A histidine sits on a loop of the target, the TIR domain-containing bacterial protein known as CD-NTase-associated protein 12/Pycsar effector protein. It can both pack against a neighbour and form hydrogen bonds, and it lies just past a short hydrophobic stretch with lysines nearby. The binder that meets this site is a 124-residue nanobody.

Target sequence, possibly a single domain: MKSSDVKNVQRVLKVLYRARDLLPFLDDRKRQQAPRPENIRKVFIVHGRNDTLKVSVARLLEKVNLKPIILHEQPNLGRTIIEKFLDYSDVAFAVILLTGDDRGGPAQDPPEKYRLRARQNVILELGYFIRALGRKRVAAIYQQDVEIPSDYSGVLFIPHDESGIWQLRLAKEIRASGIRVDLNKL

Starting nanobody: QVQLVESGGGLVQAGGSLKVSCAASGRTSSIEMMAWFRQAPGKEREFVSGIDRDLNTQYADSVKGRFTISRDNTKNTVSLQMDSLKPEDTAVYYCAASTVIDEILSEERLYGYWGQGTQVTVSS

Predicted starting complex, target first:
């Protein structure tokens, strides 16, 4: 087994272990719950390695008087990354950033046919928020040429365009979910 | 909308002390992170110190032990006490604020509100 194959297996195992650790918290018999009153303006940003898109989304949310939450993937003060994520996940809406952080494809394809993909942890957190908040309170923004996961009907997937139309589309989706947004502030 | 106004800059001898302050007005209840950045002539603006709503603090390595940030959530002010000042501390000091909740306070691009800056000059 080559050194690159070992690193790829270790990366996949890391994602699978995080998925396993989230399963007990997804086994909630109550479906979606309204956030606590102090959290009704909070929007979680699920992100990969693209700092520019993350900052752009945070700036948009701030402009329309929403409170962005950004987590970093490092343990803090003895807590695991999963415990940190759960501490901050009581929010009104989640925005998922599908950026071209990885390359992948069917195992039988040569590497030059691999396509850009979001990191697997981002896809895991997308699934978590769909269950926790409902499809109407989740939206994804994807970069050009990034593979988009299938079977997420009811979640709006917004292409990130250089003209900035994605900003209005995201703000409208947040408002349609029942969160007050003044579109004139765009 | 949030407005930030710095005060307290000036000229001080090396080894001396100075306190700069920043008063926030407008929609101040939305502010989560506040920070000081500085920019010396010909250099990029750099993080100095930050403080969140729960009064957790962060400092750049170059100022740890010499600078102390404090925040008054009732008055919506943030202050930076600068002791043992060195000529290399000479810069324009900017107050910044953000409505973002993030545990890392040093990311300049997450701050959407900025003051006009106040000059701090440390002479030999």
């Amino acid at each position: 087994m080559k050194s690159s194959d070992v690193k790829n297996v270790q990366r996949v195992l890391k994602v699978l272990y995080r998925a396993r650790d989230l399963l007990p918290f997804l086994d909630d018999r109550k479906r979606q719950q309204a956030p606590r009153p102090e959290n009704i303006r909070k929007v979680f940003i699920v992100h990969g390695r693209n700092d520019t898109l993350k900052v752009s989304v945070a700036r948009l949310l701030e402009k329309v008087n929403l409170k962005p939450i950004i987590l970093h993937e490092q343990p803090n003060l003895g807590r695991t990354i999963i415990e940190k994520f759960l501490d901050y996940s009581d929010v009104a809406f989640a925005v998922i950033l599908l950026t071209g952080d990885d390359r992948g494809g069917p195992a039988q394809d040569p590497p030059e046919k691999y396509r850009l993909r979001a990191r697997q942890n981002v896809i895991l957190e997308l699934g978590y928020f769909i269950r926790a908040l409902g499809r109407k309170r989740v939206a994804a923004i994807y970069q050009q040429d990034v593979e988009i996961p299938s079977d997420y009907s009811g979640v709006l997937f917004i292409p990130h365009d250089e003209s900035g139309i994605w900003q209005l589309r995201l703000a409208k989706e947040i408002r349609a979910s029942g969160i007050r947004v003044d579109l004139n502030k765009l | 909308q949030v407005q930030l106004v710095e005060s307290g800059g000036g000229l001080v001898q090396a080894g001396g002390s100075l306190k700069v302050s920043c008063a926030a007005s407008g929609r101040t209840s939305s502010i989560e992170m506040m920070a000081w950045f500085r920019q010396a002539p010909g250099k990029e603006r750099e993080f100095v110190s930050g403080i969140d709503r729960d009064l957790n603090t962060q400092y750049a390595d170059s100022v740890k032990g010499r600078f102390t940030i404090s925040r008054d959530n009732t008055k919506n002010t943030v202050s930076l006490q600068m002791d043992s000042l060195k000529p290399e501390d000479t810069a324009v000091y900017y107050c910044a604020a953000s409505t973002v909740i993030d545990e890392i306070l040093s990311e300049e691009r997450l701050y959407g509100y900025w003051g006009q800056g106040t000059q701090v000059t440390v002479s030999s």

Every structure and outcome here is computed, with the effect of each substitution predicted rather than measured. Numbering runs sequentially along each chain, without an antibody scheme, and all substitutions are in the binder.

At the start, the binder's CDR3 loop makes most of the contacts. Its I101 pairs backbone to backbone with target P68 and I70, while its D102 and I104 touch the histidine, H72.

## Step 1: Positions 32, 103, 108 and 109

The substitutions are E to D at position 32 in CDR1 and, in CDR3, E to M at 103, E to R at 108 and R to E at 109. As a result, much of the predicted affinity is lost.

In the starting design, binder E32 and E103 form salt bridges with target K67 and K84 respectively, binder R109 rests on target V55, and E108 has no steady partner. The variant has no reliable pose. Disturbed salt bridges are a plausible cause, but no single substitution can be blamed.

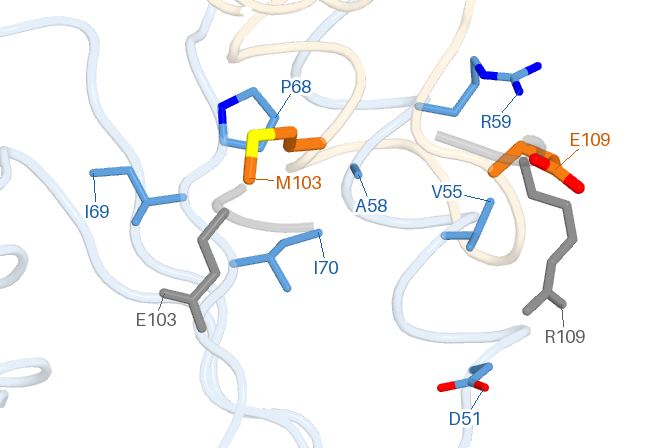
E to M at 103 and R to E at 109, overlaid on the earlier pose near target V55, R59 and I70, with old side chains gray, new ones orange and target residues blue. In every panel, a dashed line is a polar contact in that particular model; only those that persist from model to model count as bonds in the text.

## Step 2: Positions 30, 100, 104 and 110

Next come S to I at position 30, V to M at 100, I to Y at 104 and L to E at 110. Put simply, the binder is predicted to stick far less tightly.

Binder S30 only grazes the target, but V100 lies against target P68 and I70, I104 against H72, and L110 against V55 and I70. The variant cannot be placed with confidence. Extra bulk and a new charge may suit this largely hydrophobic surface poorly.

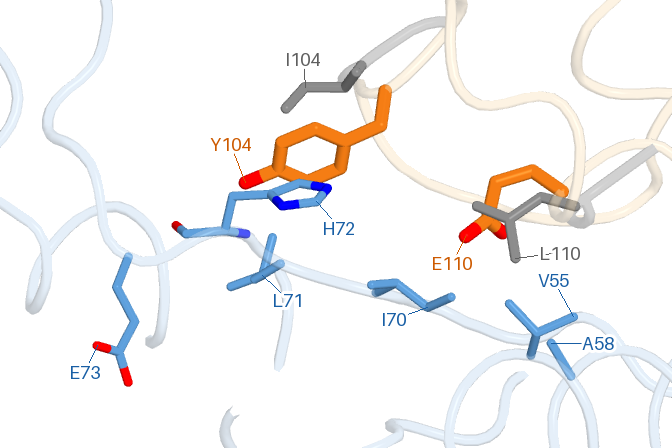
I to Y at 104 and L to E at 110, overlaid on the earlier pose near target V55, I70 and H72.

## Step 3: Positions 100 and 109

For V to A at position 100 with R to Y at 109, the prediction is greatly weakened binding, so the starting design remains the running best.

No dependable pose emerges. Alanine offers less surface than valine to target P68 and I70, and a rigid tyrosine ring may fit badly beside target V55. Either could be responsible.

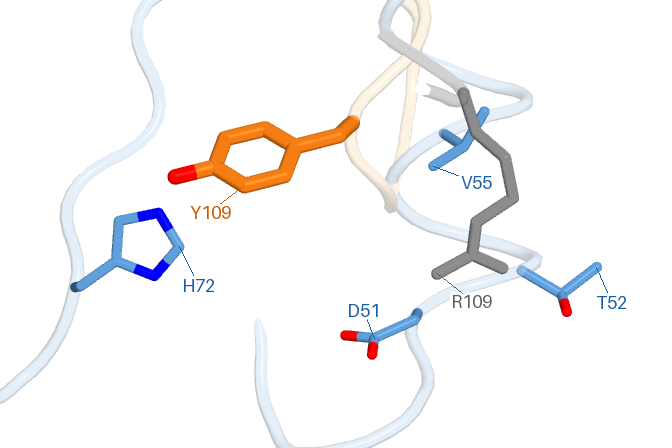
R to Y at 109, overlaid on the earlier pose near target D51, T52 and V55.

## Step 4: Positions 102 and 103

With D to T at position 102 and E to D at 103, computed affinity improves over the running best. Both are carried forward.

Binder T102 trades aspartate's hydrogen bond with target H72 for one with the backbone of I70. Binder D103 keeps the salt bridge to target K84, and now also nestles against L71 and H72 and hydrogen bonds to the H72 backbone. The shorter acid may let the loop sit closer here, although the two substitutions cannot be separated. Elsewhere, binder L110 loses its packing against target V55 and I70.

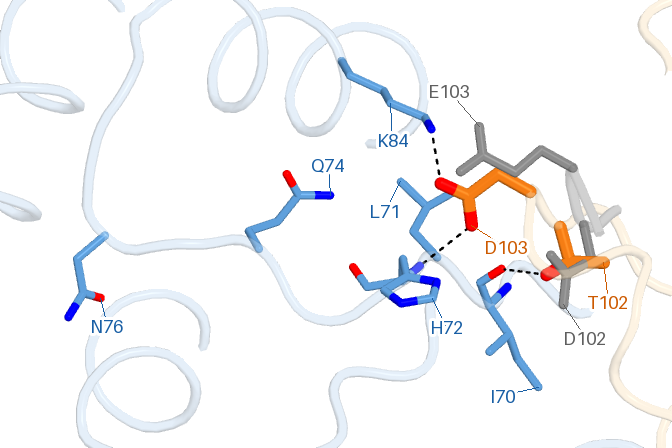
D to T at 102 and E to D at 103, with target I70, L71, H72 and K84.

## Step 5: Positions 101 and 110

This variant carries I to L at position 101 and L to Y at 110. Its predicted binding trails the running best by a wide margin.

Binder L101 keeps the backbone pairing and still touches target I69 and Y88, but loses isoleucine's packing against K42 and K67. Binder Y110 gains contacts with target V55, I70 and H72, so added contacts are no guarantee of a better design. Isoleucine's branching close to the backbone may fit this spot better, though the tyrosine could also carry a cost.

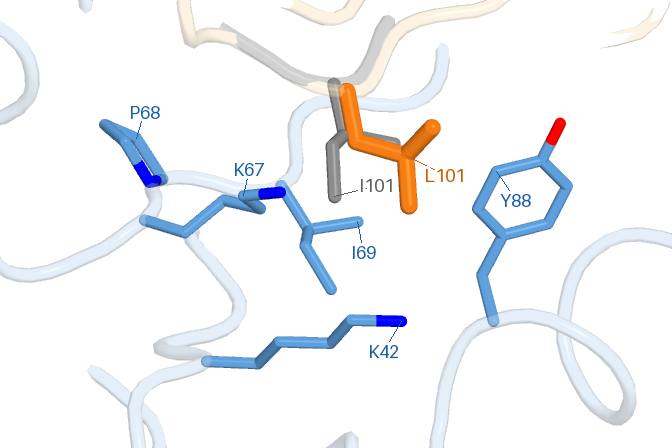
I to L at 101, with target K42, K67, I69 and Y88.

## Step 6: Position 99

As a result of T to R at position 99, predicted affinity is gained, and the arginine joins the running best.

Binder T99 hydrogen bonds to target E62 and, through its backbone, to K67. R99 merely brushes those residues and P68. A positive charge near the acidic E62 could help, but the contacts alone do not explain the gain.

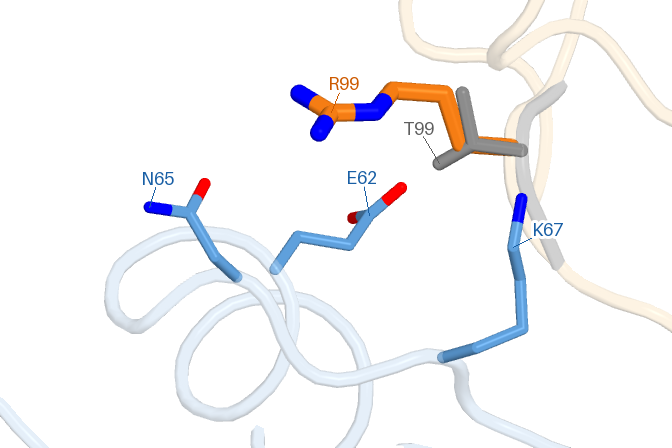
T to R at 99, with target E62, N65 and K67.

## Step 7: Positions 33, 55, 104 and 109

This step combines M to L at position 33 in CDR1, L to G at 55 in CDR2, and I to K at 104 and R to K at 109 in CDR3. In short, the binder is expected to stick more tightly, and all four stay.

Binder positions 33 and 55 make no steady contact before or after. K104 still touches target H72 but leaves L71. Binder K109 keeps a backbone hydrogen bond to target R59, while shedding arginine's packing on T52 and V55 and its closeness to the positive K54. The unchanged binder E107 now forms a salt bridge with target K54 and a hydrogen bond with H72, though it also nears the acidic D51. Exchanging repulsion for attraction at K54 may account for the gain.

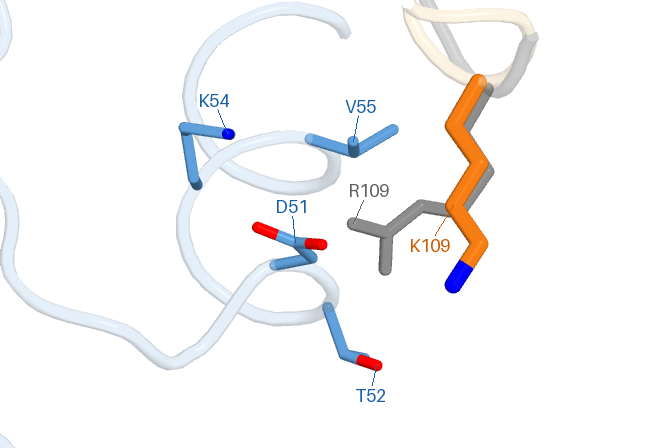
R to K at 109, with target D51, T52, K54 and V55.

## Step 8: Positions 55, 102, 103 and 104

For G to L at position 55, T to D at 102, D to M at 103 and K to I at 104, the computed verdict is much weaker binding than the running best.

Three substitutions restore starting residues, including at 102, where threonine bonds to the backbone of target I70. Methionine at 103 cannot form the salt bridge with target K84. That is a reasonable suspect, but there is no trustworthy pose to check.

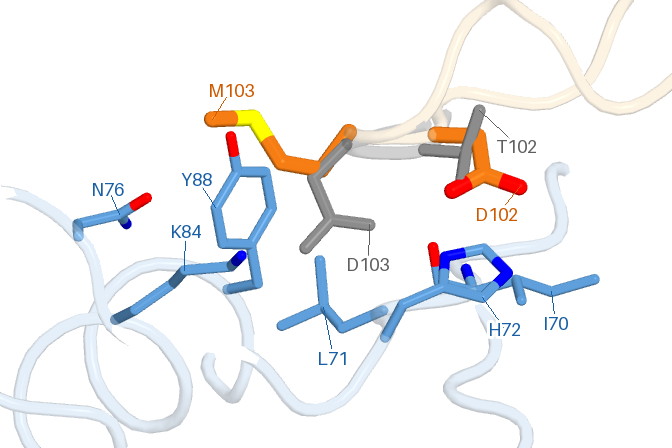
T to D at 102 and D to M at 103, overlaid on the earlier pose near target I70, H72 and K84.

## Step 9: Positions 100, 101, 103 and 110

With V to F at position 100, I to M at 101, D to N at 103 and L to Y at 110, modelled affinity declines steeply.

The variant's placement is uncertain. It reshapes the binder residues covering target P68, I69 and I70 and neutralizes the acid facing K84, so packing and charge pairing may both suffer.

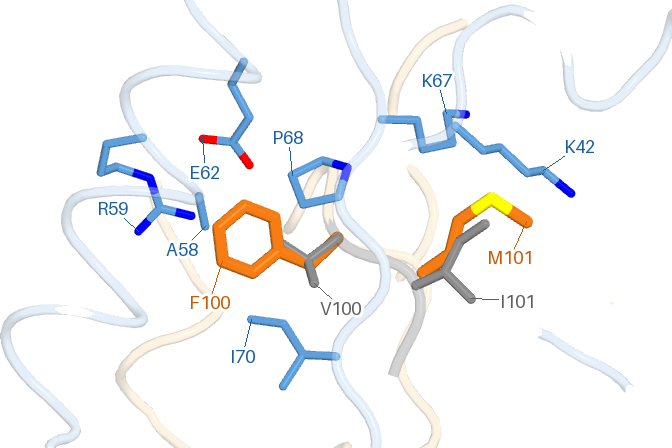
V to F at 100 and I to M at 101, overlaid on the earlier pose near target K67, P68 and I70.

## Step 10: Positions 32 and 103

The variant with E to A at position 32 and D to L at 103 falls far behind the running best in predicted binding.

Both acids become hydrocarbon side chains, and no convincing pose remains. Target K67 and K84 would lose their salt bridge partners, which is the likely explanation.

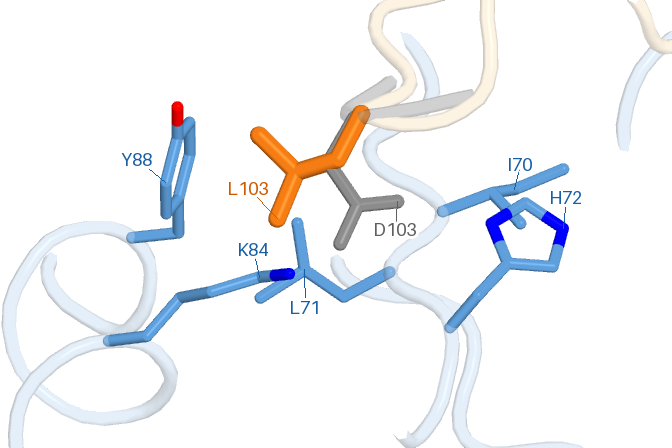
D to L at 103, overlaid on the earlier pose near target L71, H72 and K84.

## Step 11: Position 109

As a result of K to S at position 109, predicted affinity is neither appreciably gained nor lost. The running best keeps its lysine.

Both residues hydrogen bond to target R59 through their backbone. That contact needs no long side chain, which probably explains the tolerance.

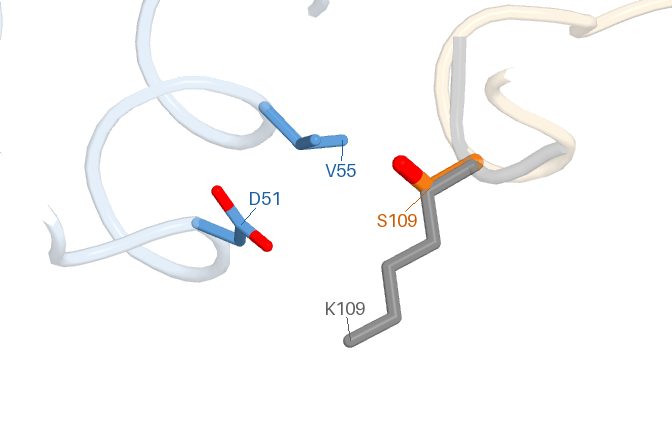
K to S at 109, with target D51 and V55.

## Step 12: Positions 99 and 103

Put simply, R to T at position 99 with D to M at 103 is predicted to make the binder stick much less tightly.

No reliable pose is found. The variant undoes the helpful arginine, which by now rests against target E62, and removes the acid paired with target K84. Both losses probably contribute.

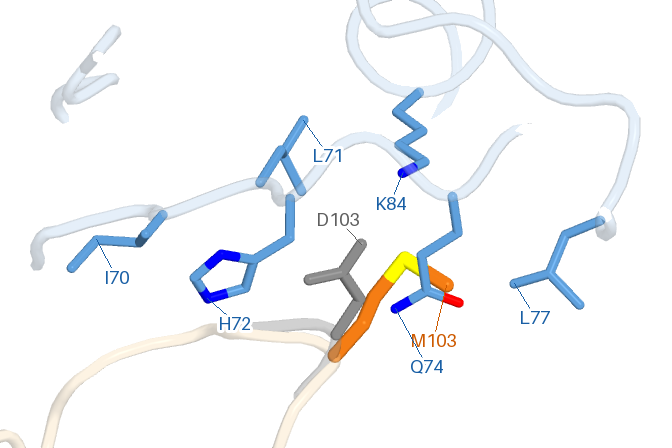
D to M at 103, with target L71, H72 and K84.

## Step 13: Position 32

For E to Q at position 32, the prediction is sharply weakened binding relative to the running best.

Glutamine is nearly the same size as glutamate but uncharged, and the variant has no well-defined pose. Because this substitution comes alone, it is good evidence that the salt bridge from binder E32 to target K67 matters.

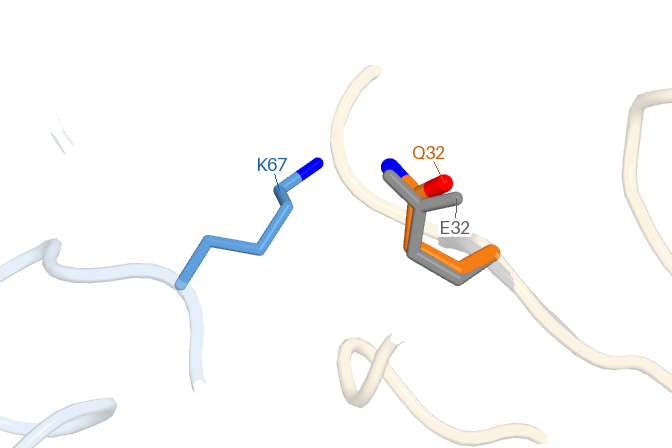
E to Q at 32, overlaid on the earlier pose beside target K67.

## Step 14: Positions 101 and 110

With I to M at position 101 and L to F at 110, computed affinity shows a large decline from the running best.

Binder L110 contributes only a backbone hydrogen bond to target R59, whereas I101 is tucked among target K42, K67, I69 and Y88. Suspicion therefore falls on the flexible, unbranched methionine, but the pose is uncertain and the new ring may also interfere.

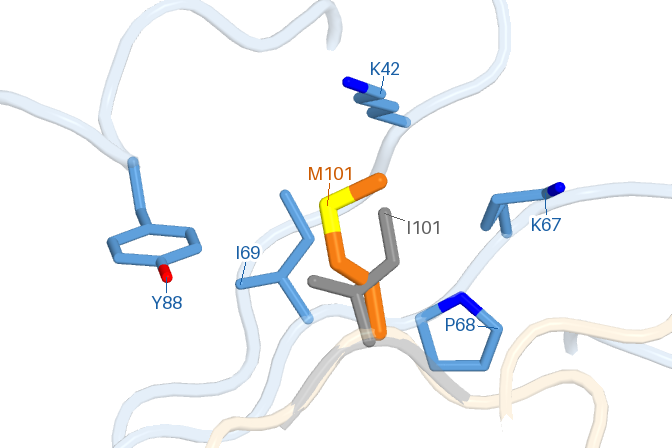
I to M at 101, overlaid on the earlier pose near target K42, K67, I69 and Y88.

## Step 15: Positions 99 and 103

This variant has R to S at position 99 and D to Y at 103. Its predicted binding falls far short of the running best.

The binder adopts a different pose. S99 meets target S153 and G154 instead of E62, and Y103 lies against target L156 and R169, away from H72 and K84. A bulky neutral ring may be unable to replace aspartate at the original site.

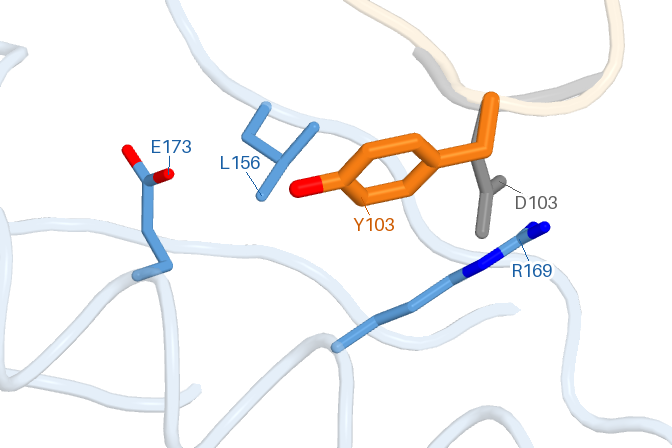
D to Y at 103, with the old binder overlaid on the new pose near target L156, R169 and E173.

## What this target wants

The best design overall comes from step 7 and includes the substitutions from steps 4 and 6. It is predicted to bind far better than the start, with a confidently modelled interface.

Final nanobody: QVQLVESGGGLVQAGGSLKVSCAASGRTSSIELMAWFRQAPGKEREFVSGIDRDGNTQYADSVKGRFTISRDNTKNTVSLQMDSLKPEDTAVYYCAASRVITDKLSEEKLYGYWGQGTQVTVSS

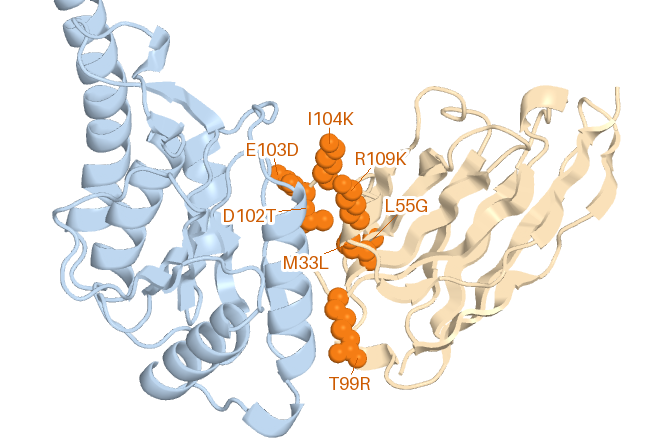
The whole final complex, with the target pale blue, the binder pale orange and side chains that differ from the start as orange spheres.

The predictions favor a CDR3 that pairs its backbone with target P68 and I70 and covers that stretch with compact, branched side chains, V100 and I101. Acids should meet the neighbouring lysines: binder E32 at target K67, the best-isolated requirement, and binder D103 at target K84, alongside T102 bonding to the target backbone. They also favor arginine at binder position 99 near target E62, and possibly binder E107 facing target K54. Binder position 109 accepts lysine or serine about equally.

The predictions argue against neutralizing position 32. Designs that remove the acid at 103, reshape 100 or 101, or put an aromatic ring or an acid at 110 also fare much worse, though those changes always come with others, so their individual costs remain uncertain.